# Mutating a helical minibinder against a phospholipid transport protein

The target is the transporter-binding protein of a phospholipid transport system from Gammaproteobacteria.

Target sequence: MSERFTLEHRSDTQARVCGRIDVDNAARALAAGEPLSVARGRLEIDLKDLQSADSVTLAVLLAWSARARRSGGELVYRDVSPRLRSIAHLSDAEGLLGIESRDN

The binder is an 85-residue miniprotein with three helices.

Starting sequence: SKDEHEEATRQILKEFVSNLDKLISALKAAYGGNKRLRDMAEYILGLVKGAKAVAEPDVGALPEYLKAIMKNVVDFFVADEDVLN

Here is the predicted structure of the unmutated complex.
């Protein structure tokens, strides 16, 4: 039984990630993000239904964002879980996920 | 408290390192036929080994290792964009 993730395009400016990203599917997840890297402008990625929150998941999200930025676009992650926020903070990656504390 | 926050941070960092070891080992296996990507993966695995070595005696050094690892992982994915296509 394979565990899967889904990347859904809801509109030209909105997408959603569901399921789990892990070591077993990380290469497929990187490839599935190819349409995100050619996006024009700002694309919001909803992470509400992303059920994984480990360093593999973070690495894939960062790779998607870096590829989009190279192409002149920008990915903005929404509804980032508390665990992903902690991992991003500890690895100095908060800016790439759009998690900046301004209310402190 | 700071002691509770520090212990939670240590646990997150240990999991971070373990999962990265698994990820980079899998990427090395997947792209091992490309010398450039293989060499980059080996370099990253060396950084992961260093992070594991300091995780118990000097947890304060872990964040610098993790920053270096994540920077190189992002560079790996950017470098292999054409290979994945």
């Amino acid at each position: 039984m394979s565990e899967r993730f889904t990347l859904e395009h809801r509109s030209d400016t909105q997408a959603r990630v569901c399921g789990r990203i892990d070591v077993d599917n990380a290469a497929r997840a990187l490839a599935a993000g190819e349409p995100l890297s050619v996006a024009r402008g700002r694309l919001e990625i909803d992470l509400k239904d992303l059920q994984s929150a480990d360093s593999v998941t973070l690495a894939v999200l960062l790779a998607w964002s870096a590829r989009a930025r190279r192409s002149g676009g920008e990915l903005v992650y929404r509804d980032v879980s508390p665990r992903l926020r902690s991992i991003a903070h500890l690895s100095d990656a908060e800016g790439l996920l759009g998690i900046e504390s301004r209310d402190n | 408290s700071k002691d509770e926050h520090e212990e939670a941070t240590r646990q997150i960092l240990k999991e971070f390192v373990s999962n990265l070891d698994k990820l980079i080992s899998a990427l090395k296996a997947a792209y091992g036929g490309n010398k450039r990507l293989r060499d980059m993966a080996e370099y990253i695995l060396g950084l992961v080994k260093g992070a594991k070595a300091v995780a118990e005696p000097d947890v304060g050094a872990l964040p610098e290792y993790l920053k270096a690892i994540m920077k190189n992982v992002v560079d790996f994915f950017v470098a292999d964009e054409d290979v994945l296509n």

The site on the target is mostly helical. Its nonpolar residues include Val23, Leu30, Val56, Leu58, Ala59, Leu62 and Leu90, accompanied by Ser55, Ser91 and the charged Glu34, Arg67, Arg70, Arg83 and Asp92. The binder faces it with helices 1 and 3.

All structures and changes in binding described here are computational predictions, unconfirmed by measurement. Each variant mutates the best binder so far, called the reference, and is compared with it.

## Variant 1: T9L/M70G

Binder Thr9, in helix 1, rests on target Leu90, while Met70, in helix 3, lies against target Leu58 and Ala59. The calculation strongly disfavors the pair and finds no reliable bound arrangement. Glycine removes a nonpolar side chain and tends to destabilize helices, a plausible cause, though T9L may contribute.

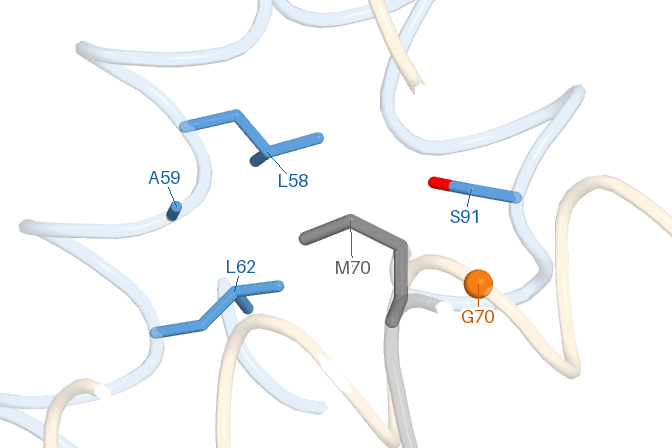
M70G overlaid on the reference pose near target Leu58, Ala59, Leu62 and Ser91, with the old side chain gray, the new residue orange and the target blue. Each close-up shows one of several predicted models, with close polar atoms joined by dashes; the discussion ignores those that don't recur across predictions.

## Variant 2: F16S/N19V

In binder helix 1, Phe16 contacts target Ser55, Ile87 and Ser91, and Asn19 only grazes the surface around target Val56. This variant is strongly favored by the calculation and becomes the reference.

Ser16 keeps a backbone hydrogen bond to target Ser55, and Val19 settles against target Val56. Elsewhere, binder Leu20, Lys67 and Met70 gain contact with target Val56, Ser91 and Ser55, respectively. Removing a bulky ring may let both helices sit closer, but the two mutations are not separated here.

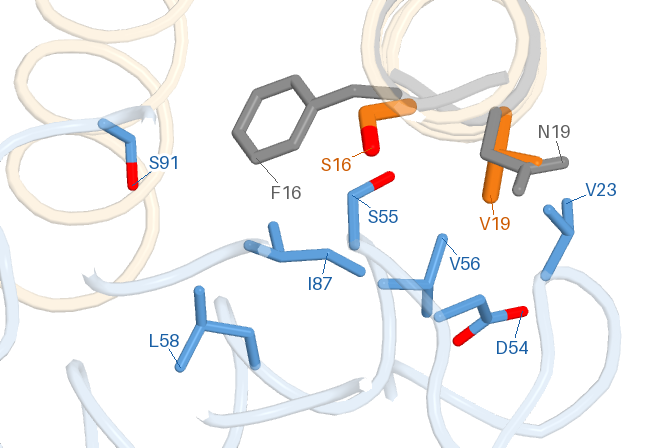
F16S/N19V beside target Ser55, Val56, Ile87 and Ser91.

## Variant 3: L23V/P63L/L66R

Binder Leu23 meets target Val56; in helix 3, Pro63 brushes target Leu90 and Leu66 touches target Ser91. The combination is strongly disfavored, with no dependable model of the complex. Shortening one interface leucine and replacing another with a charge could each spoil the packing.

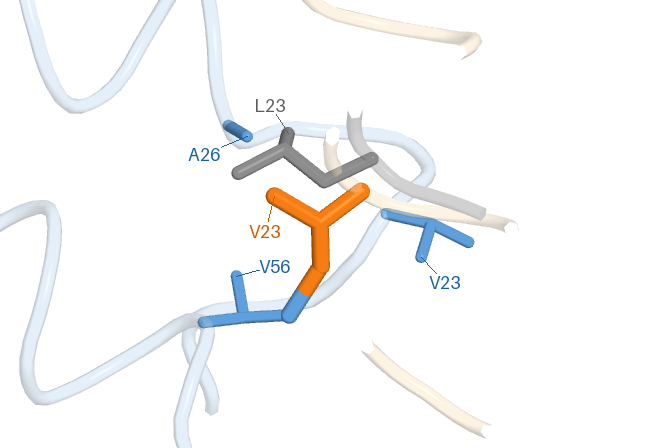
L23V with target Val23, Ala26 and Val56.

## Variant 4: T9W/L13V/V19L

Along binder helix 1, Thr9 and Leu13 share target Leu90, and Val19 touches target Val56. These mutations are disfavored by a wide margin, and the binder's placement becomes uncertain. Larger side chains at 9 and 19 might crowd the interface, while valine supports a helix less well than leucine.

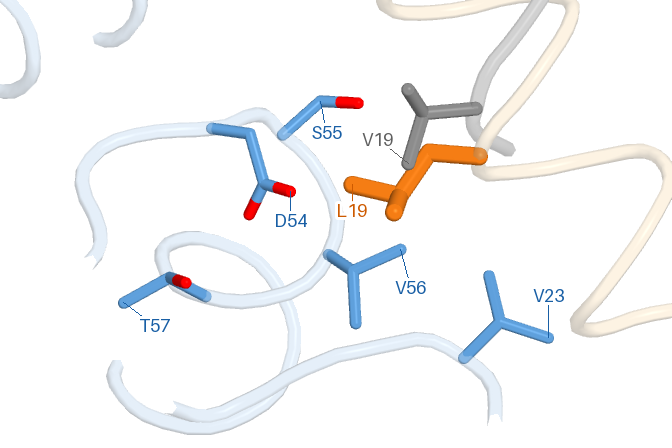
V19L overlaid on the reference pose near target Val23, Asp54, Ser55 and Val56.

## Variant 5: I12V/K67Y

Binder Ile12 skims the target helix bearing Ile87 and Leu90. Binder Lys67 lies against target Ser91 and forms a salt bridge with target Asp92. The calculation heavily disfavors this variant and cannot place it reliably. Tyrosine lacks lysine's charge and flexibility, which may matter beside an aspartate, although I12V could share the cost.

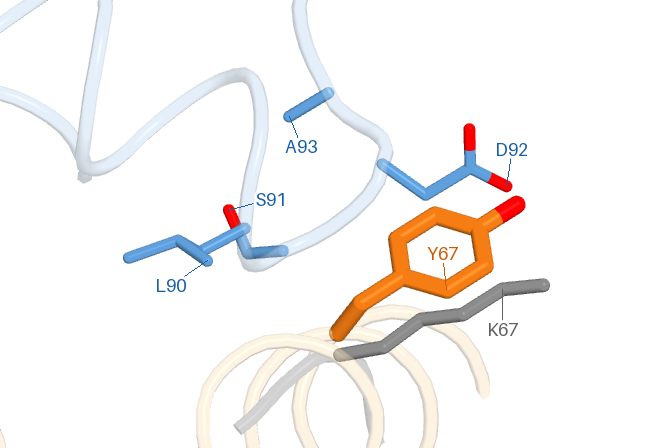
K67Y overlaid on the reference pose near target Leu90, Ser91 and Asp92.

## Variant 6: V19N/M70I

Binder Val19 contacts target Val56, and Met70 spans target Ser55, Leu58, Ala59 and Leu62. The pair is neither favored nor disfavored, so the reference stays. Both new residues make only glancing contacts, and binder Leu20 loses target Val56. The contacts do not explain why this thinner packing is tolerated.

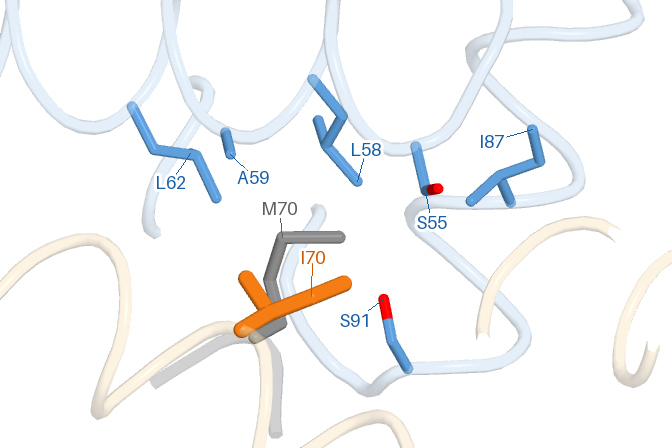
M70I among target Ser55, Leu58, Ala59, Leu62 and Ser91.

## Variant 7: E15Y/V19Y/L84F

Binder Glu15 forms a salt bridge with target Arg83, Val19 sits on target Val56, and Leu84 lightly touches target Ala27 and Leu30. The aromatic replacements are strongly disfavored by the calculation. No trustworthy complex emerges, so the lost charge pair and crowding at position 19 are only possible explanations.

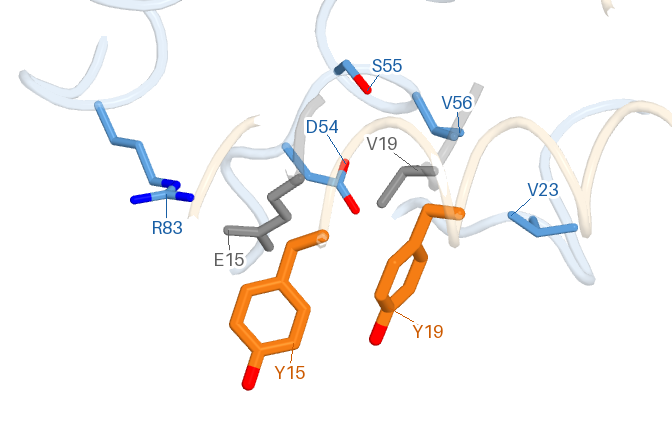
E15Y/V19Y overlaid on the reference pose near target Asp54, Val56 and Arg83.

## Variant 8: F77L/D80L/E81A

In binder helix 3, Phe77 covers target Leu30, Ala59, Val60 and Ala63. Binder Asp80 has no persistent partner, and Glu81 leans on target Arg67. The calculation favors this variant, which becomes the reference.

Leu77 keeps the ring's partners, Leu80 reaches target Leu30, and Ala81 still touches target Arg67. Exchanging two acids for nonpolar residues plausibly suits this hydrophobic patch, though no single mutation can take the credit. The gain comes despite binder Lys67 losing its salt bridge to target Asp92.

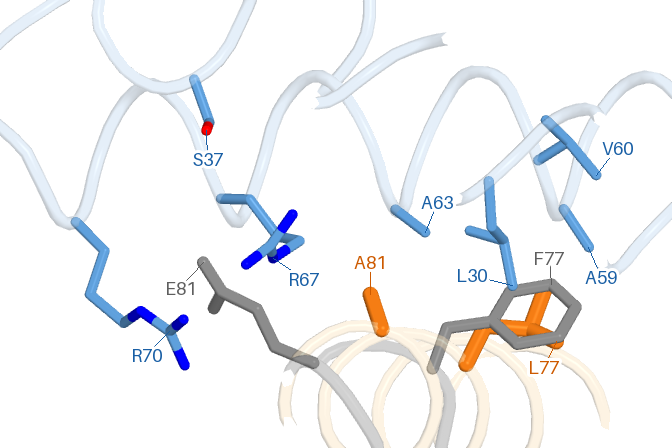
F77L/E81A facing target Leu30, Ala59, Val60, Ala63 and Arg67.

## Variant 9: T9V/V74M

Binder Thr9 touches target Leu90, and Val74, in helix 3, touches target Leu62. The calculation shows no clear preference, leaving the reference in place. Val9 keeps its partner, while Met74 extends to target Ala66 and Leu96. The cost of ordering a flexible methionine may offset the extra packing.

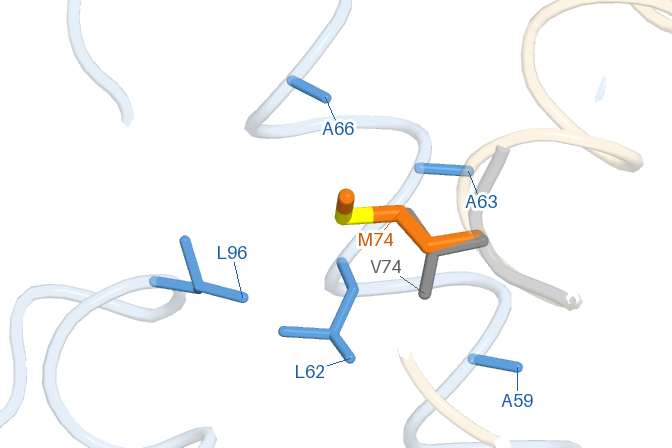
V74M near target Leu62, Ala66 and Leu96.

## Variant 10: T9I/V19N/V78L

Binder Thr9 and Val19 meet target Leu90 and Val56, respectively; Val78, in helix 3, meets target Ala63 and Arg67. This variant comes out about level and is not kept. Leu78 adds target Ala66, but Ile9 and Asn19 scarcely reach the target, so small gains and losses may cancel.

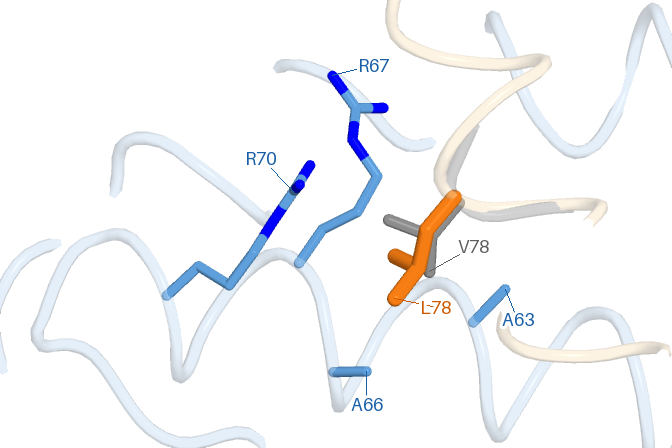
V78L beside target Ala63, Ala66, Arg67 and Arg70.

## Variant 11: K22M/L23D/V74W

Binder Lys22 grazes target Val23, Leu23 nestles against target Val23 and Val56, and Val74 contacts target Leu62. Strongly disfavored by the calculation, the variant has no convincing bound position. Burying aspartate against two valines should be costly, and tryptophan may be too large at 74.

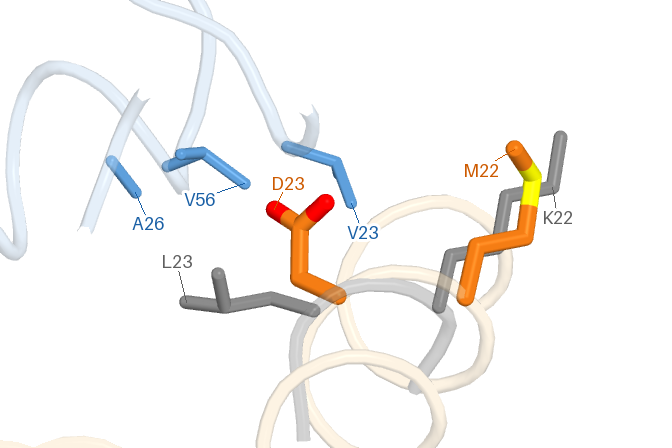
K22M/L23D overlaid on the reference pose near target Val23, Ala26 and Val56.

## Variant 12: L20Q/M70G/A81S

Binder Leu20 covers target Ser55 and Val56, Met70 reaches target Ser55, Leu58, Ala59, Leu62 and Ser91, and Ala81 touches target Arg67. The calculation strongly disfavors the set.

Gln20 retains only target Ser55, and Gly70 makes no lasting contact. Ser81 gains a hydrogen bond to target Arg67, which apparently cannot make up for the lost central packing.

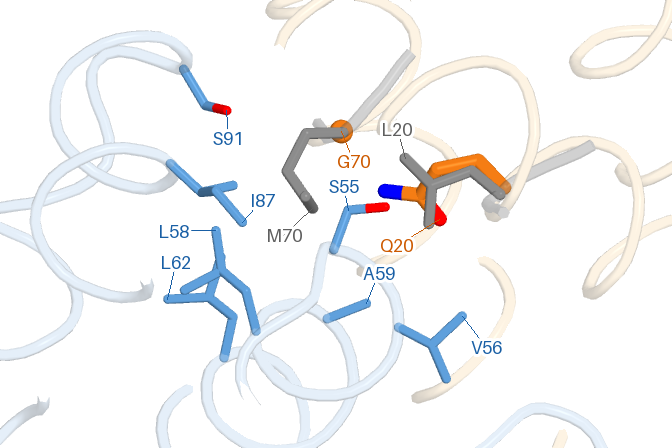
L20Q/M70G with target Ser55, Val56, Leu58, Ala59 and Leu62.

## Variant 13: L23I/A81V/N85I

Binder Leu23 contacts target Val23 and Val56, Ala81 meets target Arg67, and the terminal Asn85 hydrogen-bonds to target Glu34. Together the mutations are heavily disfavored.

Ile23 adds target Ala26 and Val81 adds target Leu30, but Ile85 loses the hydrogen bond. Binder Leu20, Leu77 and Leu80 also lose target Val56, Val60 and Leu30, respectively. Side chains that branch close to the backbone may be shifting their neighbors out of position.

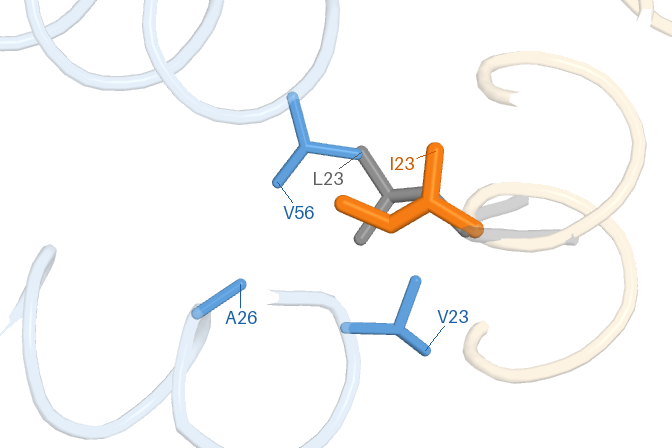
L23I against target Val23, Ala26 and Val56.

## Variant 14: L13A/K22R

In binder helix 1, Leu13 rests on target Leu90 and Lys22 just reaches target Val23. The calculation is essentially indifferent, and the reference stands. Ala13 largely gives up its contact, while Arg22 lies more fully against target Val23. Either both positions are tolerant or their effects offset each other.

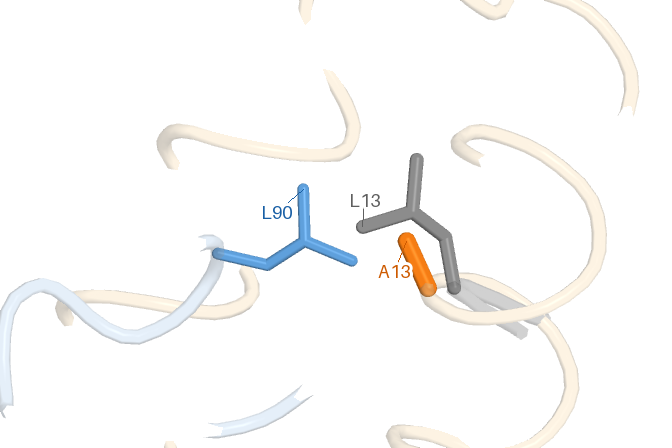
L13A next to target Leu90.

## Variant 15: V19N/A29K/G50K

Binder Val19 touches target Val56, whereas Ala29 in helix 1 and Gly50 in helix 2 have no stable target partner. The variant is neither favored nor disfavored and is set aside.

Neither lysine engages the target, Asn19 only brushes it, and binder Leu20 again loses target Val56. Asparagine's repeated acceptance suggests that Val19 is not essential to the gain in variant 2, although F16S is never tested alone.

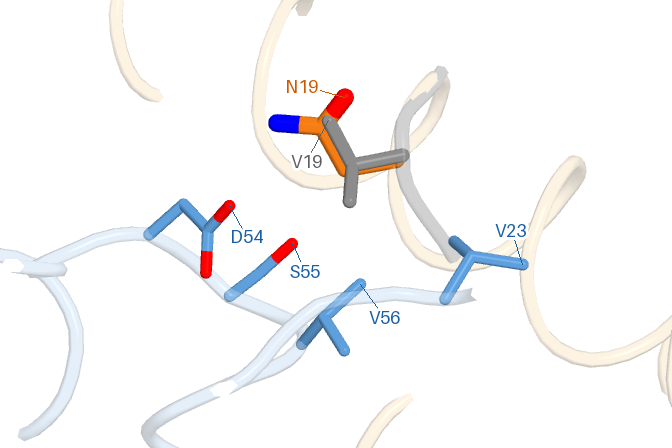
V19N near target Val23, Asp54, Ser55 and Val56.

## Variant 16: K67L/M70A/L80I

On binder helix 3, Lys67 contacts target Ser91 and Asp92, Met70 covers the patch around target Leu58, and Leu80 touches target Leu30. The calculation disfavors this combination by a large margin and leaves its binding geometry unresolved. Alanine is probably too short at 70, and leucine may be a poor neighbor for target Asp92.

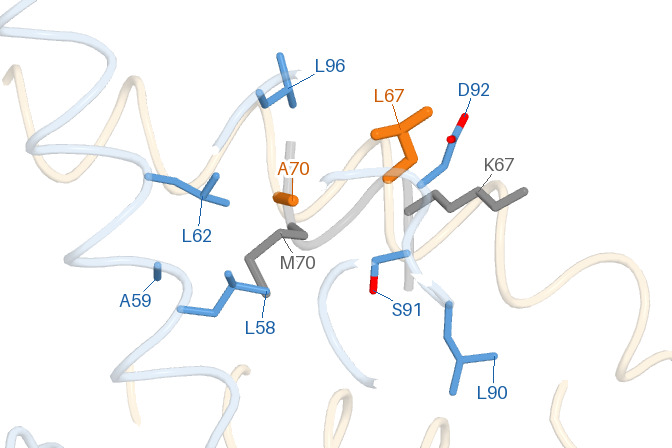
K67L/M70A with target Leu58, Ala59, Leu62, Ser91 and Asp92.

## Variant 17: L66A/M70I/A81K

Binder Leu66 lies on target Leu90, Met70 on the patch around target Leu58, and Ala81 on target Arg67. This variant is strongly disfavored by the calculation.

Ala66 loses contact, and Ile70 holds only target Ser91. Lys81 forms a salt bridge with target Glu34 but approaches the positive target Arg67. Since M70I is tolerated in variant 6, the added loss at 66 or the repulsion at 81 may tip the balance.

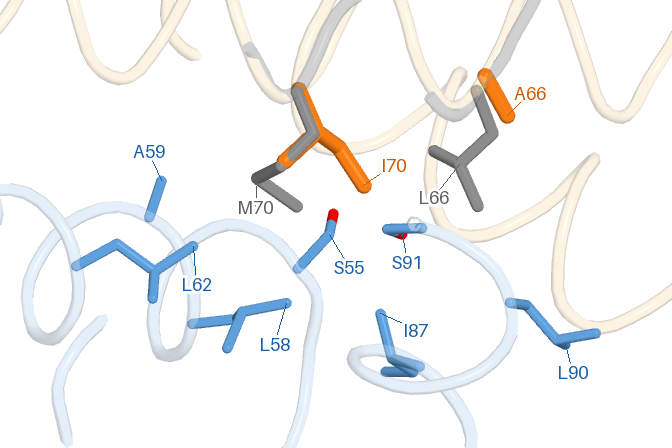
L66A/M70I near target Leu58, Leu62, Leu90 and Ser91.

## The final design: F16S/N19V/F77L/D80L/E81A

The best design is variant 8, which includes the mutations of variant 2. It is strongly favored by the calculation over the start, and its interface is predicted with confidence.

Final sequence: SKDEHEEATRQILKESVSVLDKLISALKAAYGGNKRLRDMAEYILGLVKGAKAVAEPDVGALPEYLKAIMKNVVDFLVALADVLN

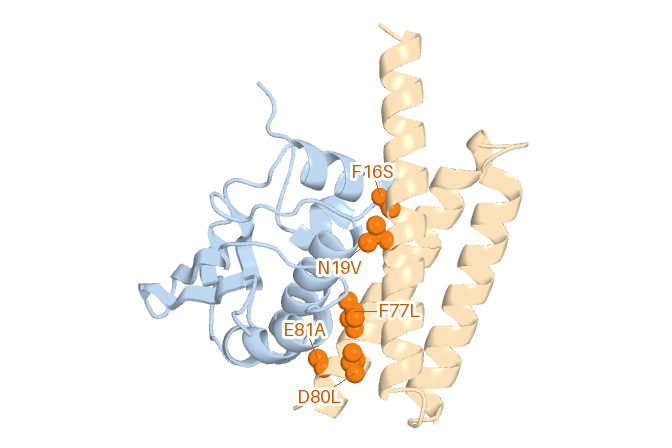
The whole final complex, with the target pale blue, the binder pale orange and the side chains that differ from the start as orange spheres.

## What this target wants from a binder

The predictions favor a nonpolar face built from medium-sized side chains. Binder Leu20 and Leu23 cover target Val56, Leu66 meets target Leu90, Met70 spans target Leu58, Ala59 and Leu62, and Leu77 and Leu80 cover target Leu30. Small residues at binder positions 16 and 81, serine and alanine, complete the preferred combination.

Polar partners surround that face in the favored model. Binder Glu15 pairs with target Arg83, Asp82 with target Arg67 and Arg70, and Asn85 with target Glu34, while binder Lys67 sits beside target Asp92. Binder positions 9, 13, 19, 22, 74 and 78 accept some substitutions without predicted benefit.

The predictions argue against combinations that shrink binder position 70 to glycine or alanine, replace Leu23, Leu66 or Lys67, or put large aromatics at 9, 19 or 74. Because the mutations come in groups, each of these preferences remains an inference. A new contact appears to help little when the surrounding packing is lost.